Substitutions in a minibinder against an actinomycete acetyltransferase

The target was an acetyltransferase from Actinomycetes.

Target sequence: MVIRRAEPADAEAIAVVHVRSWQAAYAGLMPQDHLDGLTPAMRLPLWERLLREPSWPRTGFLVAERDGSVAGFAGFGPGRDADVAPATTAEITTIYLLPEMWAAGIGSRLMTAAVDAMSAAGYEQATLWVVDANARARRFYERTGWRPDGAVQRDDSDGFPLTEIRYRRALEPRG

Starting binder sequence: MQYKVELVESSDEIDVFRAAESGDKLFYYNKKKKTAKIVSNGNSVTHQAYIFFQDDEWVLYVLR

Backbone model:
């Protein structure tokens, strides 16, 4: 199993992981018809754009590859919330695994790589947002060193309400 | 998530869009930061976002 920087050729595989992970992770948390309507083709233009415009080291995407296939991915960049300083606070903007890979320890290794990349980029802390009712994701973040920081938001972006909570962790200085 | 949107107003840093299929959702897109503040039902949330113009339509993608 290898963790590496995402490359433009990964766009289709990442789009598949993105959709399949959403459909499994959010079953029971989002309307079923919304989840059933997702397709990799709908995500592909986004990933083709993102992966052809590298912004390393301050913004980047990583893939977890197992047996020659992309099993998961993560992305990070400068924090975008109004109450953080983007020069010193990063955000994990996306992190997903294929559902069949959830129990294989791949998530912890992908998170370690993302944390190491954010630390190497000079950030001092990182945040992420998680759906409050997503117990599996919350346990994963807590096991990998993240804690709620008290921020809460209501996210209606997809046409249905979600409550999200923000998690935060310190990053070790590099240098 | 992706949204079909219509451009309402443009400035040097911020483009304002509305949802093409619903008139109650506004997107304040920051072209430099690549973020969209999405305003709906008295709530707002900001996401990493990317705007595309393709086939004579604006499509906003939210990275989540």
């Amino acid at each position: 199993m290898v963790i590496r920087r995402a490359e433009p050729a990964d766009a289709e595989a990442i789009a598949v992981v993105h959709v399949r992970s959403w459909q499994a992770a959010y079953a029971g948390l989002m309307p079923q018809d919304h989840l059933d309507g997702l397709t990799p083709a709908m995500r592909l233009p986004l990933w083709e754009r993102l992966l052809r415009e590298p912004s390393w080291p301050r913004t980047g995407f990583l893939v977890a590859e197992r047996d020659g296939s992309v099993a998961g991915f993560a992305g990070f960049g400068p924090g975008r919330d109004a109450d953080v300083a983007p020069a010193t606070t990063a955000e994990i903007t996306t992190i997903y695994l294929l559902p069949e890979m959830w129990a294989a320890g791949i998530g912890s290794r992908l998170m370690t790589a993302a944390v190491d990349a954010m630390s190497a980029a000079g950030y001092e802390q990182a945040t992420l947002w998680v759906v409050d009712a997503n117990a599996r994701a919350r346990r994963f973040y807590e096991r990998t060193g993240w804690r709620p920081d008290g921020a809460v938001q209501r996210d209606d972006s997809d046409g249905f309400p979600l409550t999200e909570i923000r998690y935060r962790r310190a990053l070790e200085p590099r240098g | 998530m992706q949204y079909k949107v219509e451009l309402v107003e443009s400035s040097d840093e911020i483009d304002v869009f509305r949802a093409a299929e619903s008139g109650d959702k506004l997107f304040y897109y920051n072209k430099k930061k690549k973020t969209a503040k999405i305003v709906s039902n008295g709530n707002s949330v900001t996401h990493q976002a990317y705007i595309f113009f393709q086939d004579d339509e604006w499509v906003l993608y939210v990275l989540r």

All structures and binding effects described here were predicted by computation and should not be taken as experimental findings.

Design 1. We began with V45R+L63I+R64Q. The binder's Val45 lay against target Gln153 and Asp155, and its Leu63 against target Trp47, Phe61 and Thr94. Its terminal Arg64 formed salt bridges with target Asp155, Asp158 and Glu164. Introduced into the starting binder, the substitutions produced a large predicted loss in binding. No reliable pose emerged, though removing a positive charge from that acidic cluster was a plausible cause.

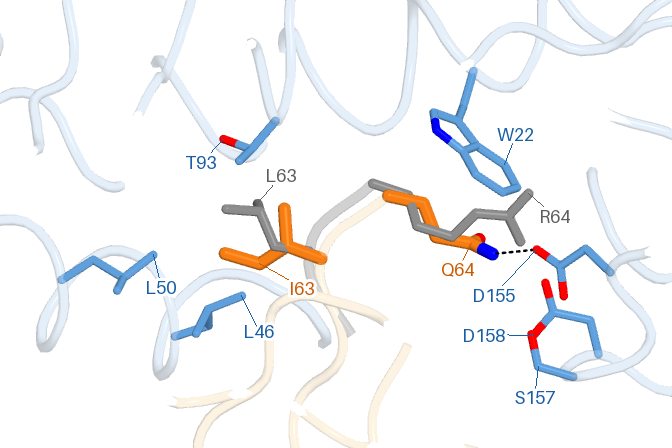
R64Q and L63I near target Trp22, Leu46, Asp155 and Asp158, with old side chains gray, new ones orange and target residues blue. Here and below, any dashes link polar atoms that lie close in one sampled model; the text counts only contacts that most of the models share.

Design 2. In N41Q+Y61K, the binder's loop residue Asn41 had only grazed target Asp156, while its Tyr61 rested on Pro45 and Leu46 of a target helix. Binding was evaluated computationally, and the pair hurt it badly. The binder could not be placed with confidence; lysine may have been a poor cover for that nonpolar patch.

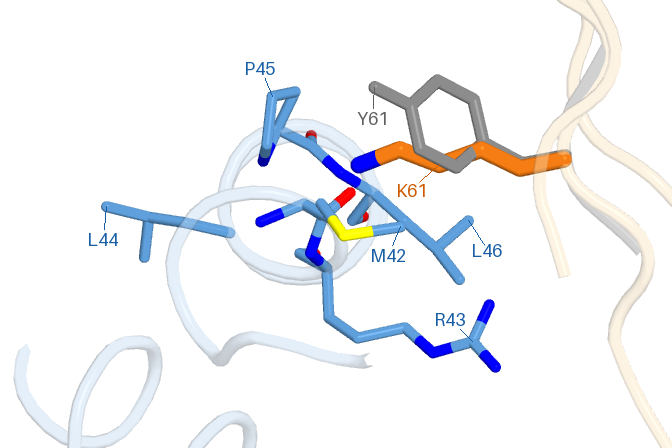
Y61K, overlaid on the earlier pose, near target Pro45 and Leu46.

Design 3. Next came M1K+S44T+L63H. Binder Met1 touched target His34 and Asp158, binder Ser44 brushed target Arg154, and binder Leu63 sat against target Trp47, Phe61 and Thr94. The prediction for this variant was a steep loss in affinity. With no dependable pose, we could only suspect that polar histidine suited the aromatic pocket less than leucine.

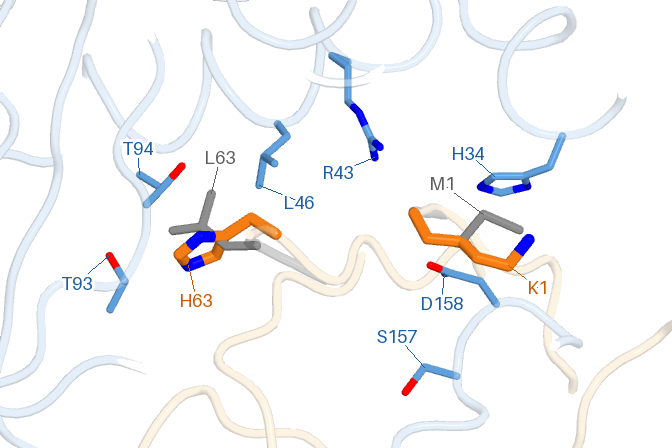
L63H and M1K, overlaid on the earlier pose, near target His34, Leu46, Thr94 and Asp158.

Design 4. K33D+N43H+R64Y changed binder Lys33, which had no lasting contact, Asn43, which hydrogen-bonded to target Asp156, and Arg64 in the acidic cluster. The modelled interface was far worse than that of the current lead, still the starting binder. Its geometry was uncertain, but tyrosine could not have replaced arginine's salt bridges.

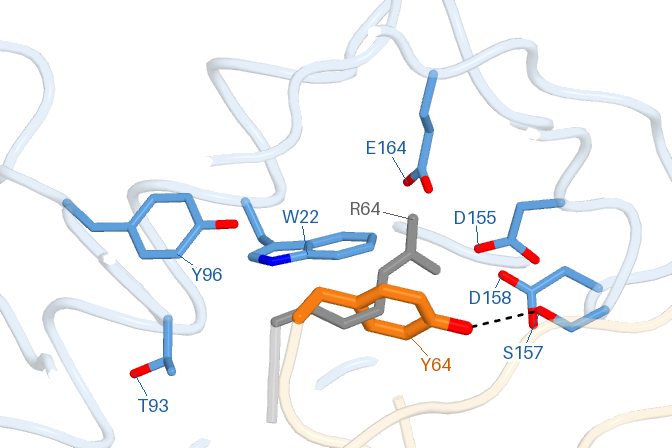
R64Y near target Trp22, Asp155, Asp158 and Glu164.

Design 5. In K25R+S44L, both old binder residues were peripheral: Lys25 skimmed target Asp156, Ser157 and Gly159, and Ser44 skimmed target Arg154. The variant was predicted to bind worse. Binder Arg25 gained a hydrogen bond to the target's Ser157 backbone, but Leu44 found no steady partner, and binder Gln48 lost its bond to target Thr93. These changes did not clearly explain the result.

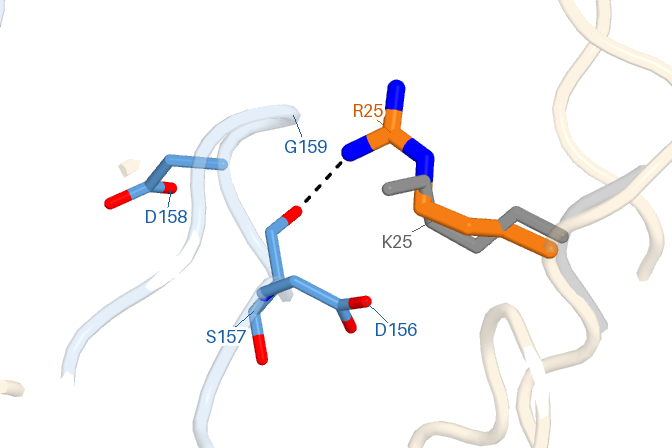
K25R near target Asp156, Ser157, Asp158 and Gly159.

Design 6. I38V+F52Y+R64L involved binder Ile38, against target Ser157, binder Phe52, against target Pro45 and Arg49, and once more the salt-bridging Arg64. Should the binder carry all three, the prediction ran, its affinity would fall sharply. No convincing pose was found. The first two substitutions were conservative, which made the lost charge the likeliest suspect.

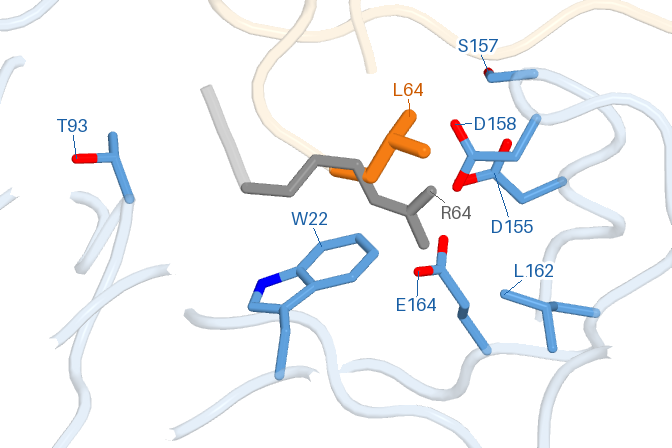
R64L, overlaid on the earlier pose, near target Trp22, Asp155, Asp158 and Glu164.

Design 7. K33R stood alone, at a binder loop position where lysine made no steady contact. Introduced into the current lead, it produced a predicted gain in binding. Arg33 hydrogen-bonded to the backbone of target Gly79 and Arg80, probably helped by its longer reach and additional donors. That apparently outweighed the loss of contacts from binder Val45 to target Gln153 and binder Gln48 to target Thr93. This design became the current lead.

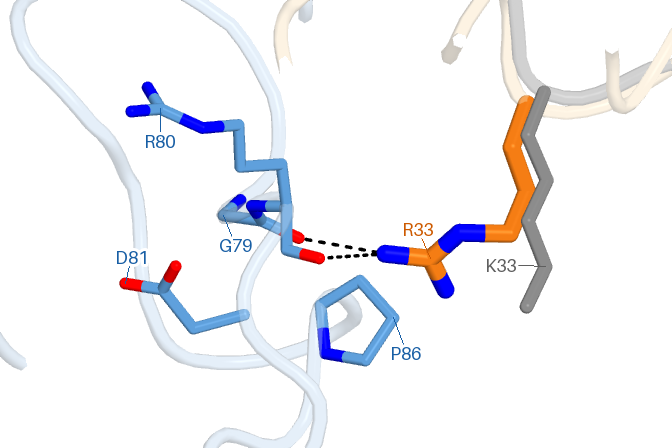
K33R near target Gly79, Arg80, Asp81 and Pro86.

Design 8. K34M replaced the neighboring binder lysine, which had no persistent target contact in the current lead. When binding was modelled, the substitution hurt it greatly. Methionine found no partner either, while binder Gln48 left target Thr93 and binder Val62 lost a backbone hydrogen bond to target Arg43. Nothing at position 34 itself explained so large an effect.

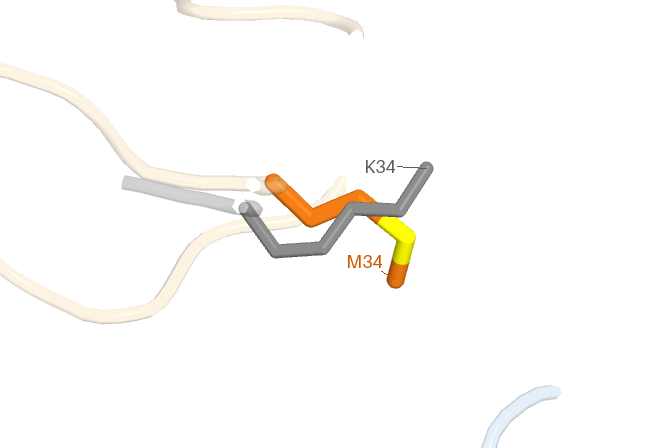
K34M, with no target residue close enough to be drawn.

Design 9. V45N changed the binder strand residue resting on target Asp155. The computed result was a large loss in affinity. Asn45 kept that contact and added a hydrogen bond to the target's Arg154 backbone, but binder Ile51 and Val62 lost backbone bonds to target Arg49 and Arg43. Valine favors strands more than asparagine does, so it may have held this segment in better shape.

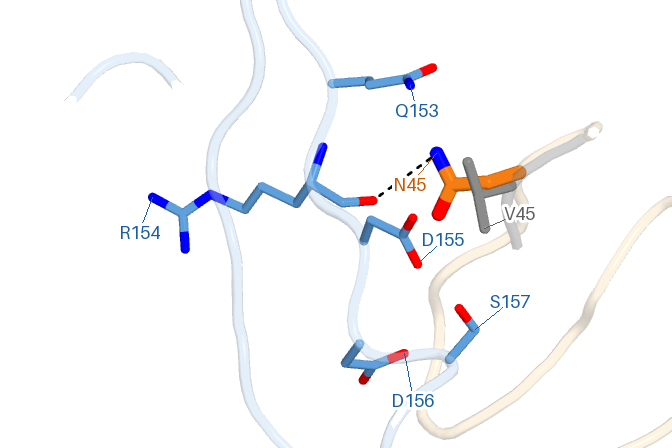
V45N near target Gln153, Arg154, Asp155 and Asp156.

Design 10. In Y3F+R33K+R64S, binder Tyr3 had hydrogen-bonded to target Asp158 and the Ser157 backbone, Arg33 to the target's Gly79 and Arg80 backbone, and Arg64 had paired with the acidic cluster. The predicted interface was much worse than the current lead's. Binder Phe3 merely rested on target Ser157, Lys33 made no steady contact, and Ser64 kept only a backbone bond to target His18. Each substitution removed polar interactions, so all may have contributed.

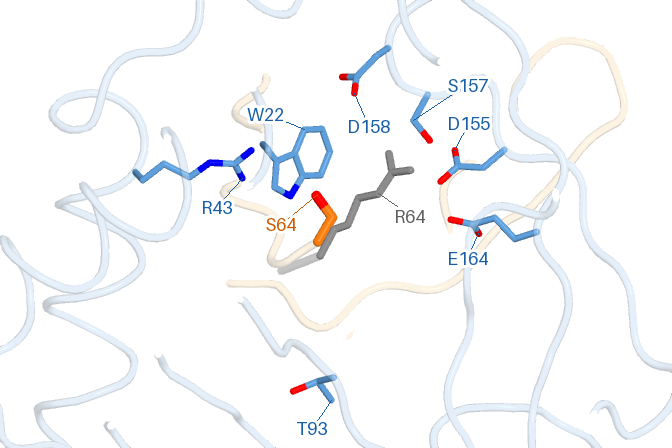
R64S near target Trp22, Asp155, Asp158 and Glu164.

Design 11. Y50F+Y61F removed two hydroxyls from the binder, whose Tyr50 lay on target Leu46 and Leu50 and whose Tyr61 lay on target Pro45 and Leu46. The variant was expected to bind worse. Both rings kept their partners, and the one at position 50 added target Arg49, so local packing offered no explanation. The backbone bonds of binder Ile51 and Val62 disappeared again, perhaps reflecting a shifted fit.

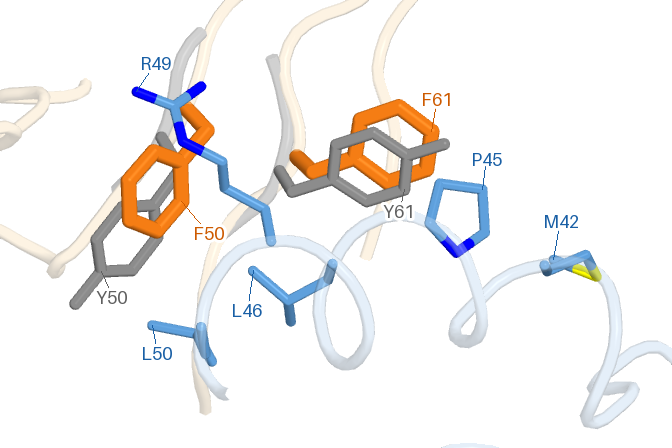
Y50F and Y61F near target Pro45, Leu46, Arg49 and Leu50.

Design 12. N43D+Y50L altered binder Asn43, hydrogen-bonded to target Asp156 and the Arg154 backbone, and binder Tyr50, on target Leu46 and Leu50. With this pair in the binder, affinity was predicted to fall. The new leucine kept both partners and reached target Arg49, but binder Asp43 lost its hydrogen bonds. Aspartate lacks asparagine's donor group and was probably unwelcome beside an acidic loop.

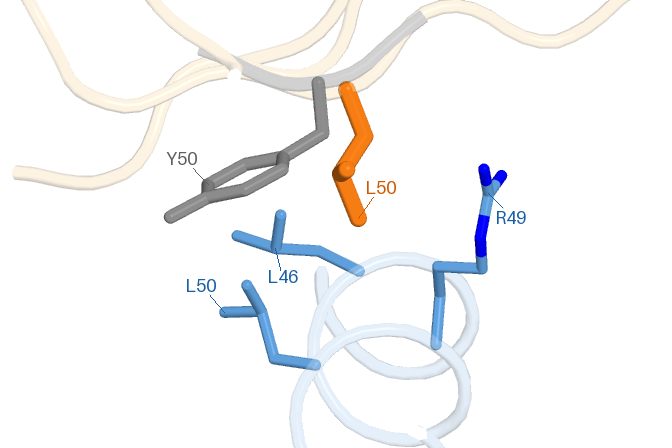
Y50L near target Leu46, Arg49 and Leu50.

Design 13. N43A+V45Q changed the same binder asparagine together with Val45, which rested on target Asp155. Placed in the current lead, the two produced a severe loss in predicted binding. There was no trustworthy pose to inspect. Alanine could not supply the side-chain hydrogen bonds, and glutamine gave up valine's strand-favoring shape; either might have mattered.

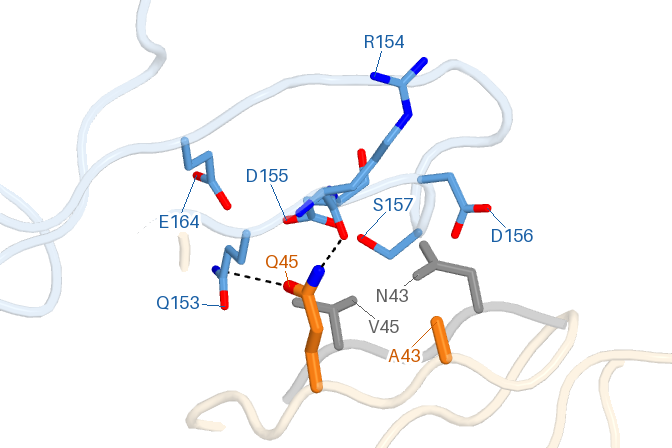
V45Q and N43A near target Arg154, Asp155 and Asp156.

Design 14. In M1Q+K25E, binder Met1 had touched target His34 and Asp158, and binder Lys25 had leaned on target Ser157. Binding was evaluated in the model, where the pair hurt it considerably. Binder Gln1 lay against target Trp22 and His34, Glu25 hardly reached target Ser157, and Arg64 lost its salt bridge to target Glu164. Another negative charge near the acidic loop may have been costly.

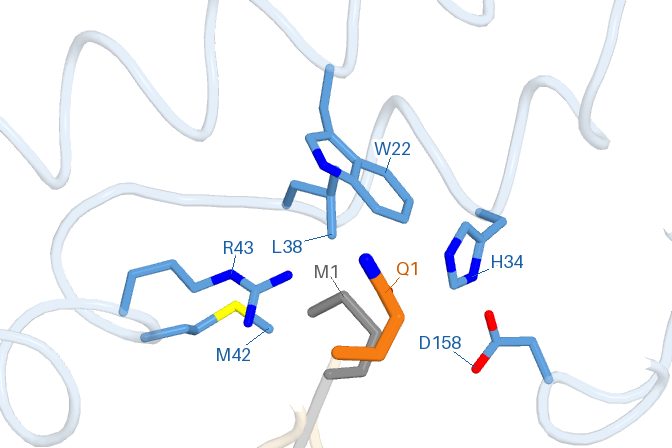
M1Q near target Trp22, His34, Leu38 and Asp158.

Design 15. S40G+F52Y+R64Y replaced binder Ser40, just touching target Asp156, Phe52, on target Pro45 and Arg49, and the salt-bridging Arg64. For this variant, the forecast was a large drop in affinity. The pose was unresolved, but the result matched every earlier design with an uncharged residue at binder position 64.

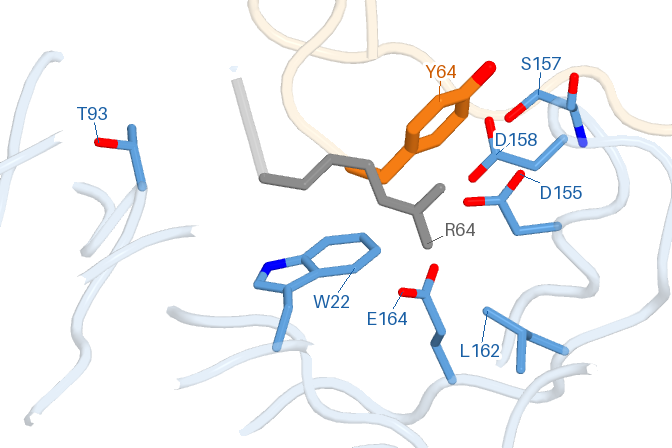
R64Y, overlaid on the earlier pose, near target Trp22, Asp155, Asp158 and Glu164.

Design 16. In T35D+T46V+R64K, binder Thr35 had grazed target Arg80, binder Thr46 had made a backbone hydrogen bond with it, and Arg64 had occupied the acidic cluster. The modelled interface was better than the current lead's. Binder Asp35 formed a salt bridge with target Arg80, and Val46 packed against that arginine. Binder Lys64 bridged target Asp155 and Asp158, though not Glu164, and hydrogen-bonded to Ser157. Adding a charge pair while keeping the terminal positive charge plausibly explained the gain, although no substitution was tested alone. All three were carried forward.

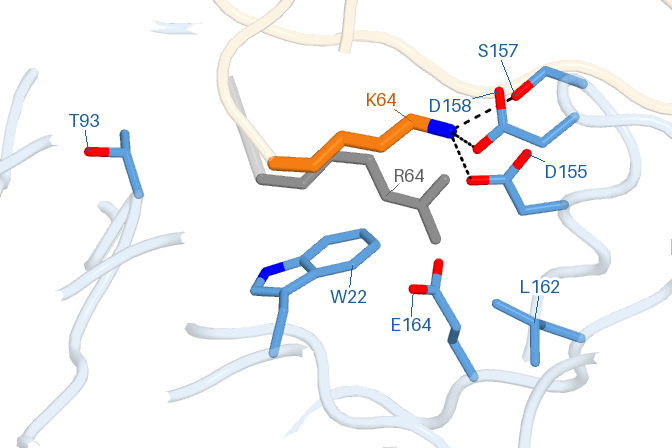
R64K near target Trp22, Asp155, Ser157 and Asp158.

Design 17. Y3R+D35N+L63F changed binder Tyr3, hydrogen-bonded to target Ser157 and Asp158, Asp35, paired with target Arg80, and Leu63, among target Leu46, Trp47, Leu50, Phe61 and Thr94. The variant was predicted to bind far worse. Binder Arg3 bonded only to the target's Ser157 backbone, and Asn35 traded the salt bridge for a bond to the Arg80 backbone. Binder Phe63 stayed in the pocket, exchanging target Leu50 for Thr93. The lost polar interactions or the bulkier ring could have been responsible.

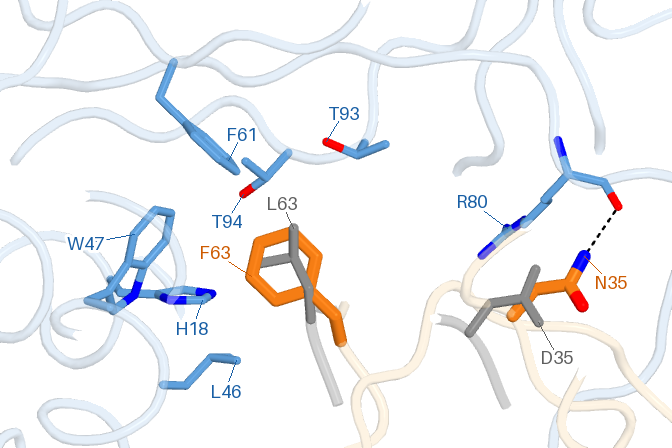
L63F and D35N near target Trp47, Phe61, Arg80 and Thr94.

Design 18. In S40A+Y50V, binder Ser40 had hydrogen-bonded to target Asp156, and binder Tyr50 had covered target Arg49 and Leu50. Should the binder carry both, the model indicated, its affinity would rise. Binder Ala40 and Asn41 now packed against target Asp156 instead of bonding to it, Val50 lay on target Leu46 and Arg49, and Lys34 no longer sat near that like-charged arginine. Smaller side chains may have eased the fit, though their effects were not separated. Both were kept.

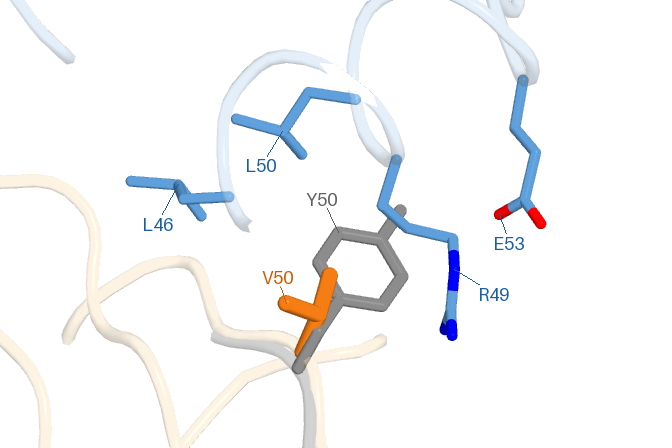
Y50V near target Leu46, Arg49, Leu50 and Glu53.

That design was the best overall. It carried K33R+T35D+S40A+T46V+Y50V+R64K, had a confidently modelled interface, and was predicted to bind far better than the starting binder.

Final binder sequence: MQYKVELVESSDEIDVFRAAESGDKLFYYNKKRKDAKIVANGNSVVHQAVIFFQDDEWVLYVLK

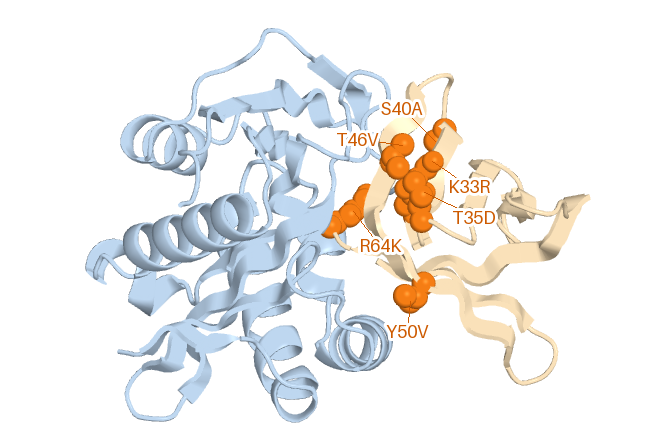
The final complex, with the target pale blue, the binder pale orange and side chains that differ from the start as orange spheres.

What, then, did this target want? At its acidic cluster around Asp155 and Asp158, the predictions favored lysine or arginine at binder position 64, supported by hydrogen bonds from binder Tyr3 to target Asp158 and binder Asn43 to target Asp156. Beside these, they favored valine at position 45 and accepted a small alanine at 40.

Around target Arg80, they favored an acid at binder position 35 and valine at 46. Arginine at 33 helped when tested alone, although in the final model it sat near the like-charged Arg80 without its earlier hydrogen bonds. Along the target surface formed by Pro45, Leu46, Trp47, Arg49 and Phe61, they favored nonpolar packing from binder Val50, Phe52, Tyr61 and Leu63.

The predictions argued against uncharged residues at binder position 64, new acids at 25 or 43, and replacing Tyr61 or Leu63, though that evidence came from combined substitutions. The clearest single warnings were asparagine at 45, despite its extra hydrogen bond, and methionine at 34, despite its lack of any steady contact with the target.